Shaping an antibody interface against a DUF721 protein

The target is a DUF721 domain-containing protein from an Armatimonadota bacterium.

Target sequence: MKRIHDLLSGVFEDQDVLKAVRAQIVMKNWSQIVGDMVATHSEPDRYDRGTLWIAATGTAWAQEIRMQEELILNRLNEAADEPNLFEKIRVGVRKTRR

The binder is an antibody Fv with this starting sequence: VH: QVQLQQSGAELVRPGTSVKISCKASGYTYTDYYIGWVKQRPGHGLEWIGDIVPSNGKTNYNEKFKGKATLTADTSSSTAYMQLSSLTSEDSAVYFCATRRGGLSYWGQGTTLTVSS VL: DIQMTQSSSSFSVSLGDRTTITCKASEDVNGLIAWFQQKPGNAPRLLISGFGTLQTGVPSRFSGSGSGKDYTLSITSLQTEDVATYYCQQRFNKPLTFGGGTKLEIK

The site centers on a target helix and the loop after it, from Asn74 to Asn84, a stretch that includes the acidic Glu78, Asp81 and Glu82. Helical residues such as Arg22, Asn29 and Gln32 also belong to it.

Binder residues carry H: for the heavy chain or L: for the light chain, and target residues have no prefix. Numbering is sequential along each chain. Every structure and outcome here comes from computation rather than experiment. Each mutant is built on and compared with the running best, initially the starting design.

Is H:G101D/L:K94N a weaker or stronger partner for the target? Weaker, the prediction says. In CDR-H3, H:Asp101 gains a salt bridge to Arg22 but loses the glycine's backbone hydrogen bond to Asp81. In CDR-L3, neutral L:Asn94 gives up the lysine's salt bridge to Glu78. The new charge pair may not repay these losses, though the two replacements cannot be judged separately.

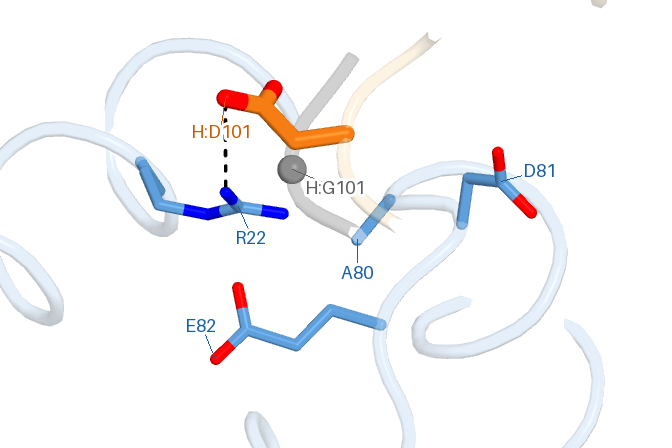
H:G101D near Arg22 and Asp81, with the old side chain in gray, the new one in orange and target residues in blue. These views use one predicted model apiece and draw its polar contacts as dashes; a bond that most other predictions lack is treated as absent in the text.

Would you keep H:Y33E/L:N93R or drop it? Drop it; predicted binding suffers badly. H:Tyr33 in CDR-H1 hydrogen-bonds to Glu78 and lies against Asp81, Glu82 and Pro83, while L:Asn93 in CDR-L3 hydrogen-bonds to Arg75. The mutant cannot be placed reliably on the target. Repulsion is a plausible cause, since each replacement would put like charges together.

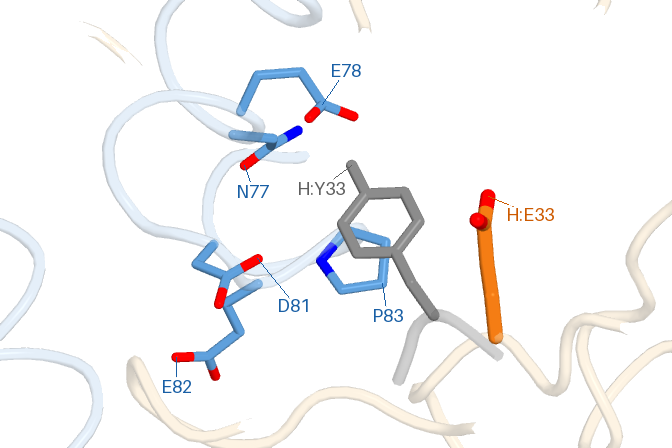
H:Y33E with Glu78, Asp81, Glu82 and Pro83.

Would leaving out H:Y33L/L:N30M mean missing a better binder? No, modelled binding declines steeply. The pose is too uncertain to reveal new contacts. Leucine lacks the tyrosine's ring and hydroxyl, however, and methionine is poorly suited to the hydrogen bond that L:Asn30 in CDR-L1 makes with the Gln32 backbone.

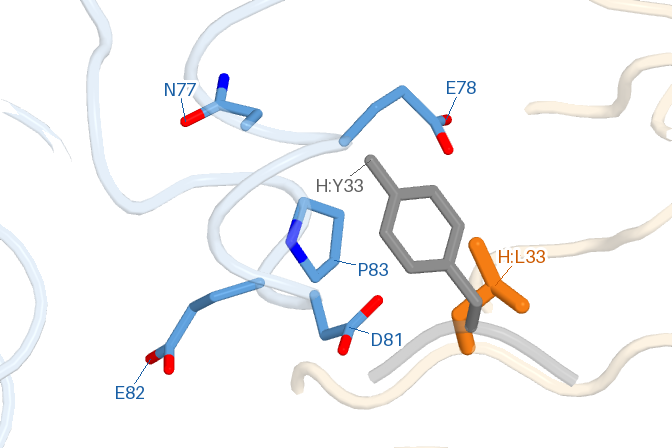
H:Y33L laid onto the earlier design's pose, beside Glu78, Asp81 and Pro83.

Does L:F51Y weaken the interaction? No, it is predicted to be essentially unaffected. L:Phe51 in CDR-L2 rests against Asn29, Gln32 and Ile33, whereas tyrosine keeps only Gln32. The added hydroxyl seems tolerated without helping, so phenylalanine stays.

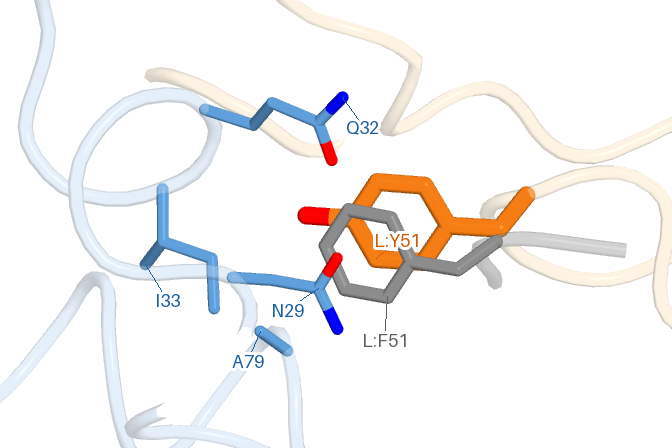
L:F51Y with Asn29, Gln32 and Ile33.

What is the call on H:R99W: keep, cut or indifferent? Cut; computed binding worsens. H:Arg99 in CDR-H3 forms salt bridges with both Glu78 and Asp81. The mutant has no dependable pose, but a bulky neutral ring cannot make those charge pairs, which probably explains the decline.

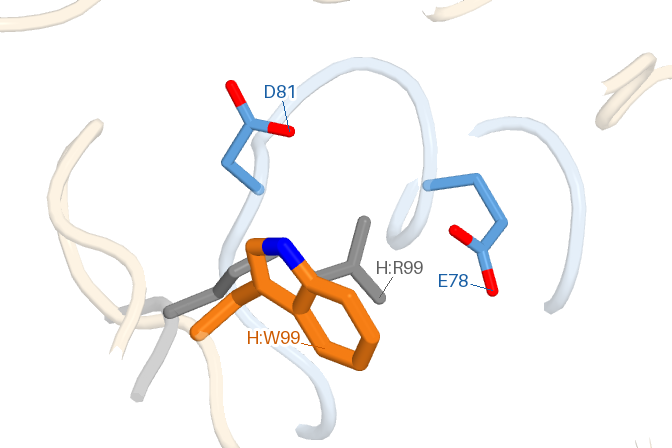
H:R99W with Glu78 and Asp81.

What is the likely effect of L:L32V/L:R91T? A predicted loss in binding. L:Leu32 in CDR-L1 touches Ala79, and L:Arg91 in CDR-L3 pairs with Asp81. Both side chains become shorter and may no longer reach, although the mutant's placement is too doubtful to tell.

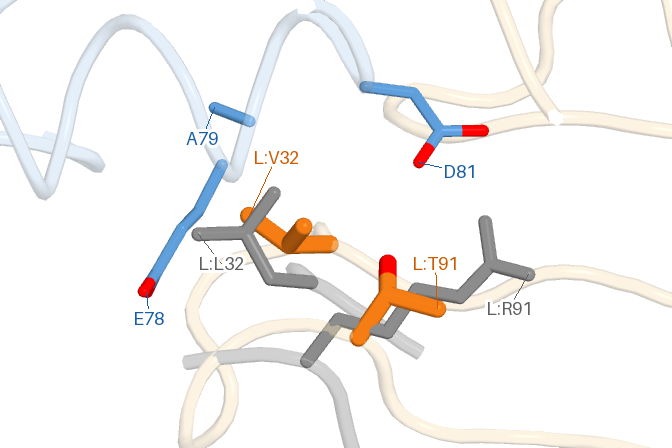
L:L32V/L:R91T with Glu78, Ala79 and Asp81.

Does H:Y33S/H:R99S/L:Q55D make a weaker or stronger partner? Much weaker, as modelled, and no trustworthy pose emerges. Two small serines presumably forfeit the tyrosine's packing and the arginine's salt bridges. L:Gln55 in CDR-L2 has no steady contact to lose, but aspartate adds negative charge to a binder facing an acidic site.

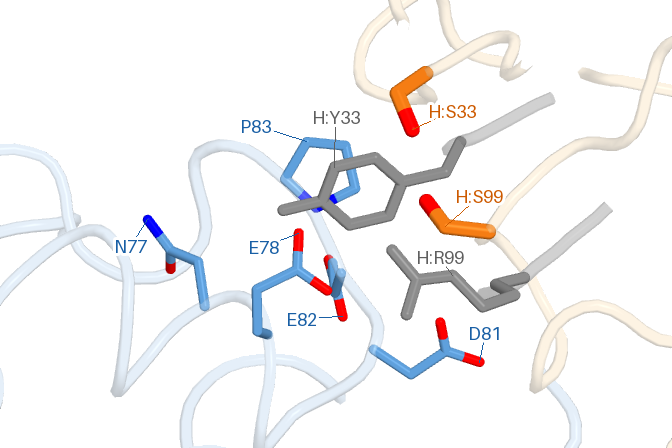
H:Y33S/H:R99S with Glu78, Asp81, Glu82 and Pro83.

Would you keep H:D31E/H:Y33W or drop it? Keep it; predicted binding improves greatly, and this becomes the running best. In CDR-H1, H:Glu31 preserves the aspartate's hydrogen bond to Asn84. H:Trp33 loses the tyrosine's hydrogen bond but spreads across Asn77 and Glu78 as well as Asp81, Glu82 and Pro83. H:Arg100 also settles against Glu82. The broader ring is a plausible source of the gain, though neither replacement is tested alone.

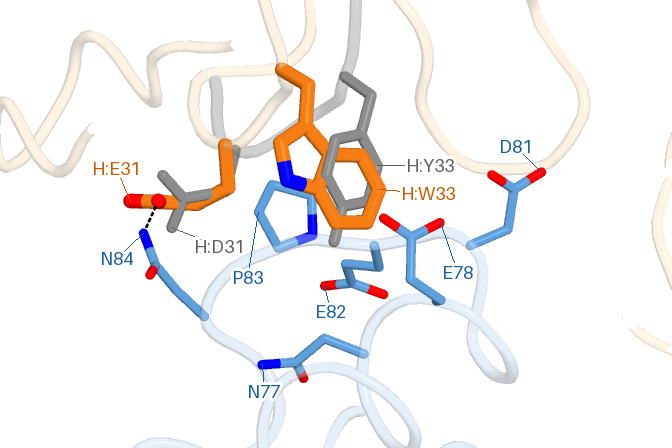
H:D31E/H:Y33W with Asn77, Glu78, Pro83 and Asn84.

Would passing over H:W33R/H:R99W cost us a better binder? No, expected binding falls sharply. H:Arg33 takes over the salt bridge to Glu78 but retains only Pro83 from the tryptophan's packing. H:Trp99 leans on Asp81 without a charge, and L:Lys94 loses its bridge to Glu78. The ring and the charge apparently cannot trade places.

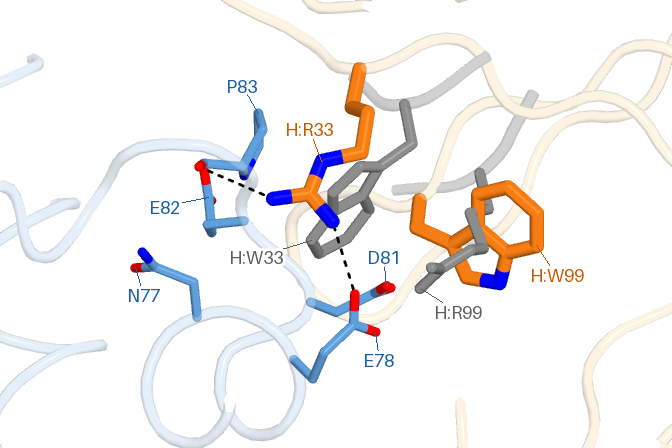
H:W33R/H:R99W with Glu78, Asp81 and Pro83.

Does H:W33R/H:N59H/H:G101N weaken the interaction? Yes, severely in the prediction. H:His59 in CDR-H2 hydrogen-bonds to Glu70, where asparagine only grazed Asn74. H:Asn101 exchanges the glycine's bond to Asp81 for bonds to Arg22 and Glu82. Meanwhile H:Arg33 contacts only Pro83, and H:Val52 loses its hold on that proline. Extra hydrogen bonds seem unable to make up for the lost packing and backbone pairing.

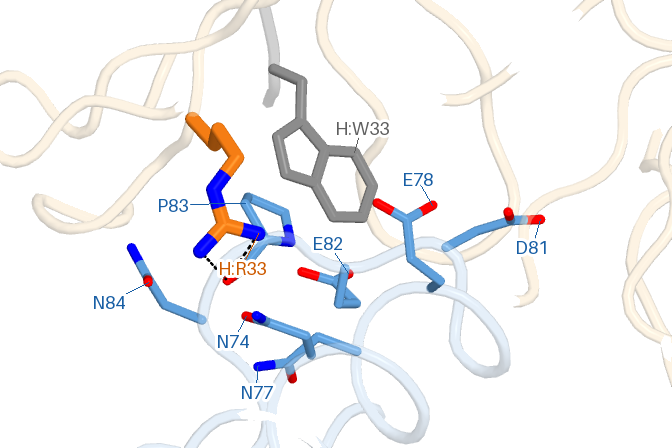
H:W33R with Asn77, Glu78, Asp81 and Pro83.

What is the call on L:F51Y in this newer background: keep, cut or indifferent? Indifferent; computed binding is flat. Either ring now only brushes Asn29, Gln32 and Ala79. Hydrogen bonds from L:Asn30 to Gln32 and from the L:Phe92 backbone to Arg75 disappear at no evident cost. The running best is unchanged.

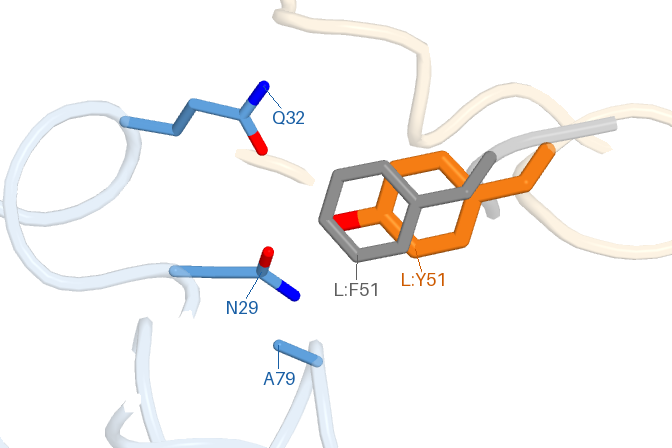
L:F51Y with Asn29, Gln32 and Ala79.

What is the likely effect of L:R91T alone? A large loss in predicted binding. In the running best, the arginine only skims Glu78 and Asp81, and threonine skims just Glu78. The L:Phe92 backbone bond to Arg75 goes too, but that was harmless in the previous mutant. These contacts do not explain so large a drop; longer-range attraction to the acidic patch might.

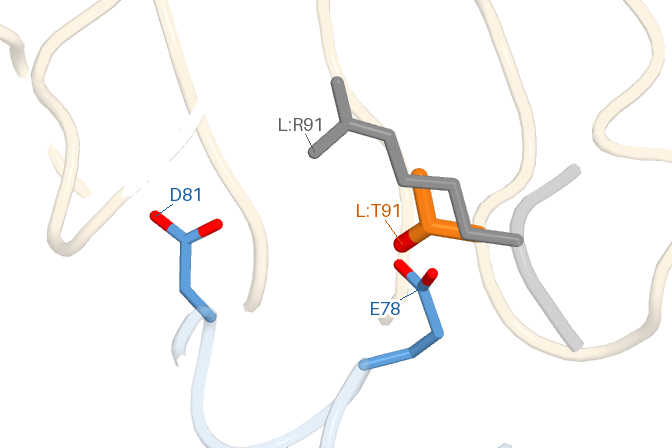
L:R91T with Glu78 and Asp81.

Is H:E31D/H:R100V/L:F51Y a weaker or stronger partner? Far weaker, by computation, with an uncertain pose. Valine cannot make the salt bridges that H:Arg100 in CDR-H3 forms with Glu13 and Glu82, though it removes a like charge near Arg22. Losing those bridges is the likeliest cause, since L:F51Y alone is neutral and either acid at H:31 can reach Asn84.

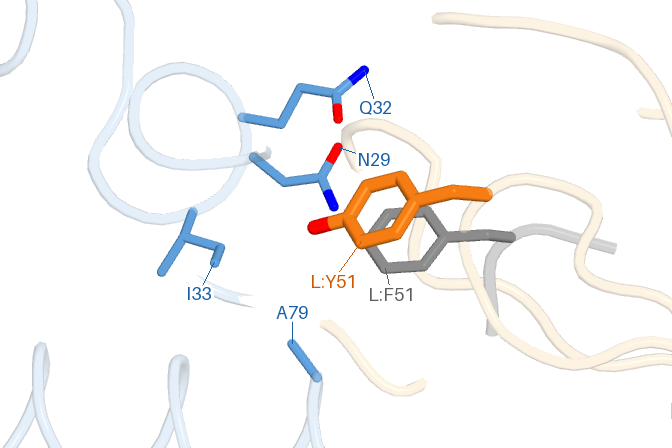
L:F51Y with Asn29, Gln32, Ile33 and Ala79.

Would you keep L:L32F or drop it? Keep it; modelled binding improves, giving a new running best. Leucine lies against only Ala79, while phenylalanine also reaches Gln32, Arg75 and Glu78. The larger ring probably fills space against the target's helices. The gain comes even though L:Lys94 loses its salt bridge to Glu78.

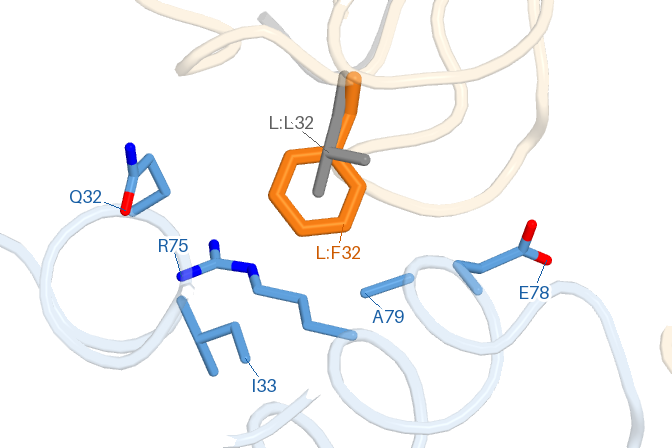
L:L32F with Gln32, Arg75, Glu78 and Ala79.

Would leaving out H:G102F/H:L103Q/L:T53K mean missing a better binder? Yes, it is predicted to bind better and becomes the running best. In CDR-L2, L:Thr53 has no lasting contact, whereas L:Lys53 forms a salt bridge with Asp81 and hydrogen-bonds to the Ala79 backbone. Asp81 also gains a bond from L:Ser49, while losing its bond to the H:Gly102 backbone and its bridge to H:Arg99. Neither H:Phe102 nor H:Gln103 in CDR-H3 steadily touches the target. The lysine is thus the likeliest contributor, though the others could act indirectly.

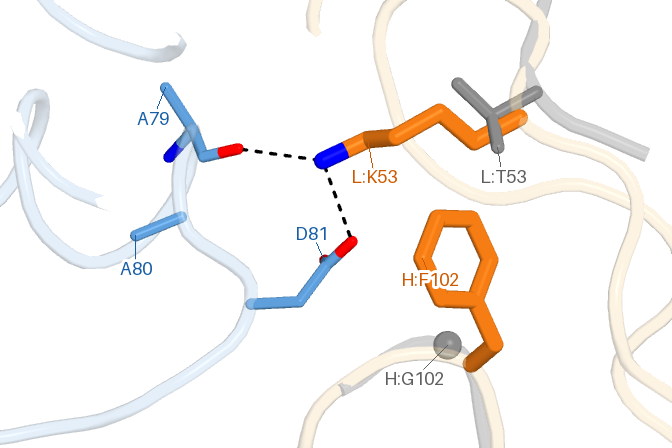
L:T53K/H:G102F with Ala79, Ala80 and Asp81.

The overall best design carries H:D31E/H:Y33W/H:G102F/H:L103Q/L:L32F/L:T53K. Its interface is modelled with confidence, and its predicted binding is far better than that of the starting design.

Final sequence: VH: QVQLQQSGAELVRPGTSVKISCKASGYTYTEYWIGWVKQRPGHGLEWIGDIVPSNGKTNYNEKFKGKATLTADTSSSTAYMQLSSLTSEDSAVYFCATRRGFQSYWGQGTTLTVSS VL: DIQMTQSSSSFSVSLGDRTTITCKASEDVNGFIAWFQQKPGNAPRLLISGFGKLQTGVPSRFSGSGSGKDYTLSITSLQTEDVATYYCQQRFNKPLTFGGGTKLEIK

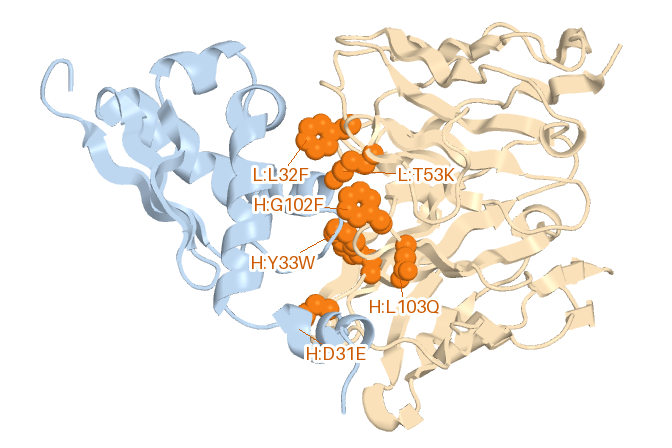
The whole final complex, with the target in pale blue, the binder in pale orange and side chains that differ from the start as orange spheres.

Against this target, the predictions favor broad aromatic rings combined with well-placed positive charges. Tryptophan at H:33 covers the surface from Asn77 to Pro83, and phenylalanine at L:32 spans Gln32, Ile33, Arg75, Glu78 and Ala79. Around them, H:Arg99 pairs with Glu78, H:Arg100 with Glu13 and Glu82, and both L:Arg91 and L:Lys53 with Asp81. The favored design also keeps hydrogen bonds from the H:Gly101 backbone to Asp81, H:Glu31 to Asn84, L:Asn30 to Gln32 and L:Asn93 to Arg75. Either phenylalanine or tyrosine serves at L:51.

The predictions argue most directly against removing the arginines at H:99 and L:91. Mutants with several replacements also suggest avoiding a nonaromatic residue at H:33, the loss of H:Arg100, a side chain at H:101, and new negative charge facing the acidic patch.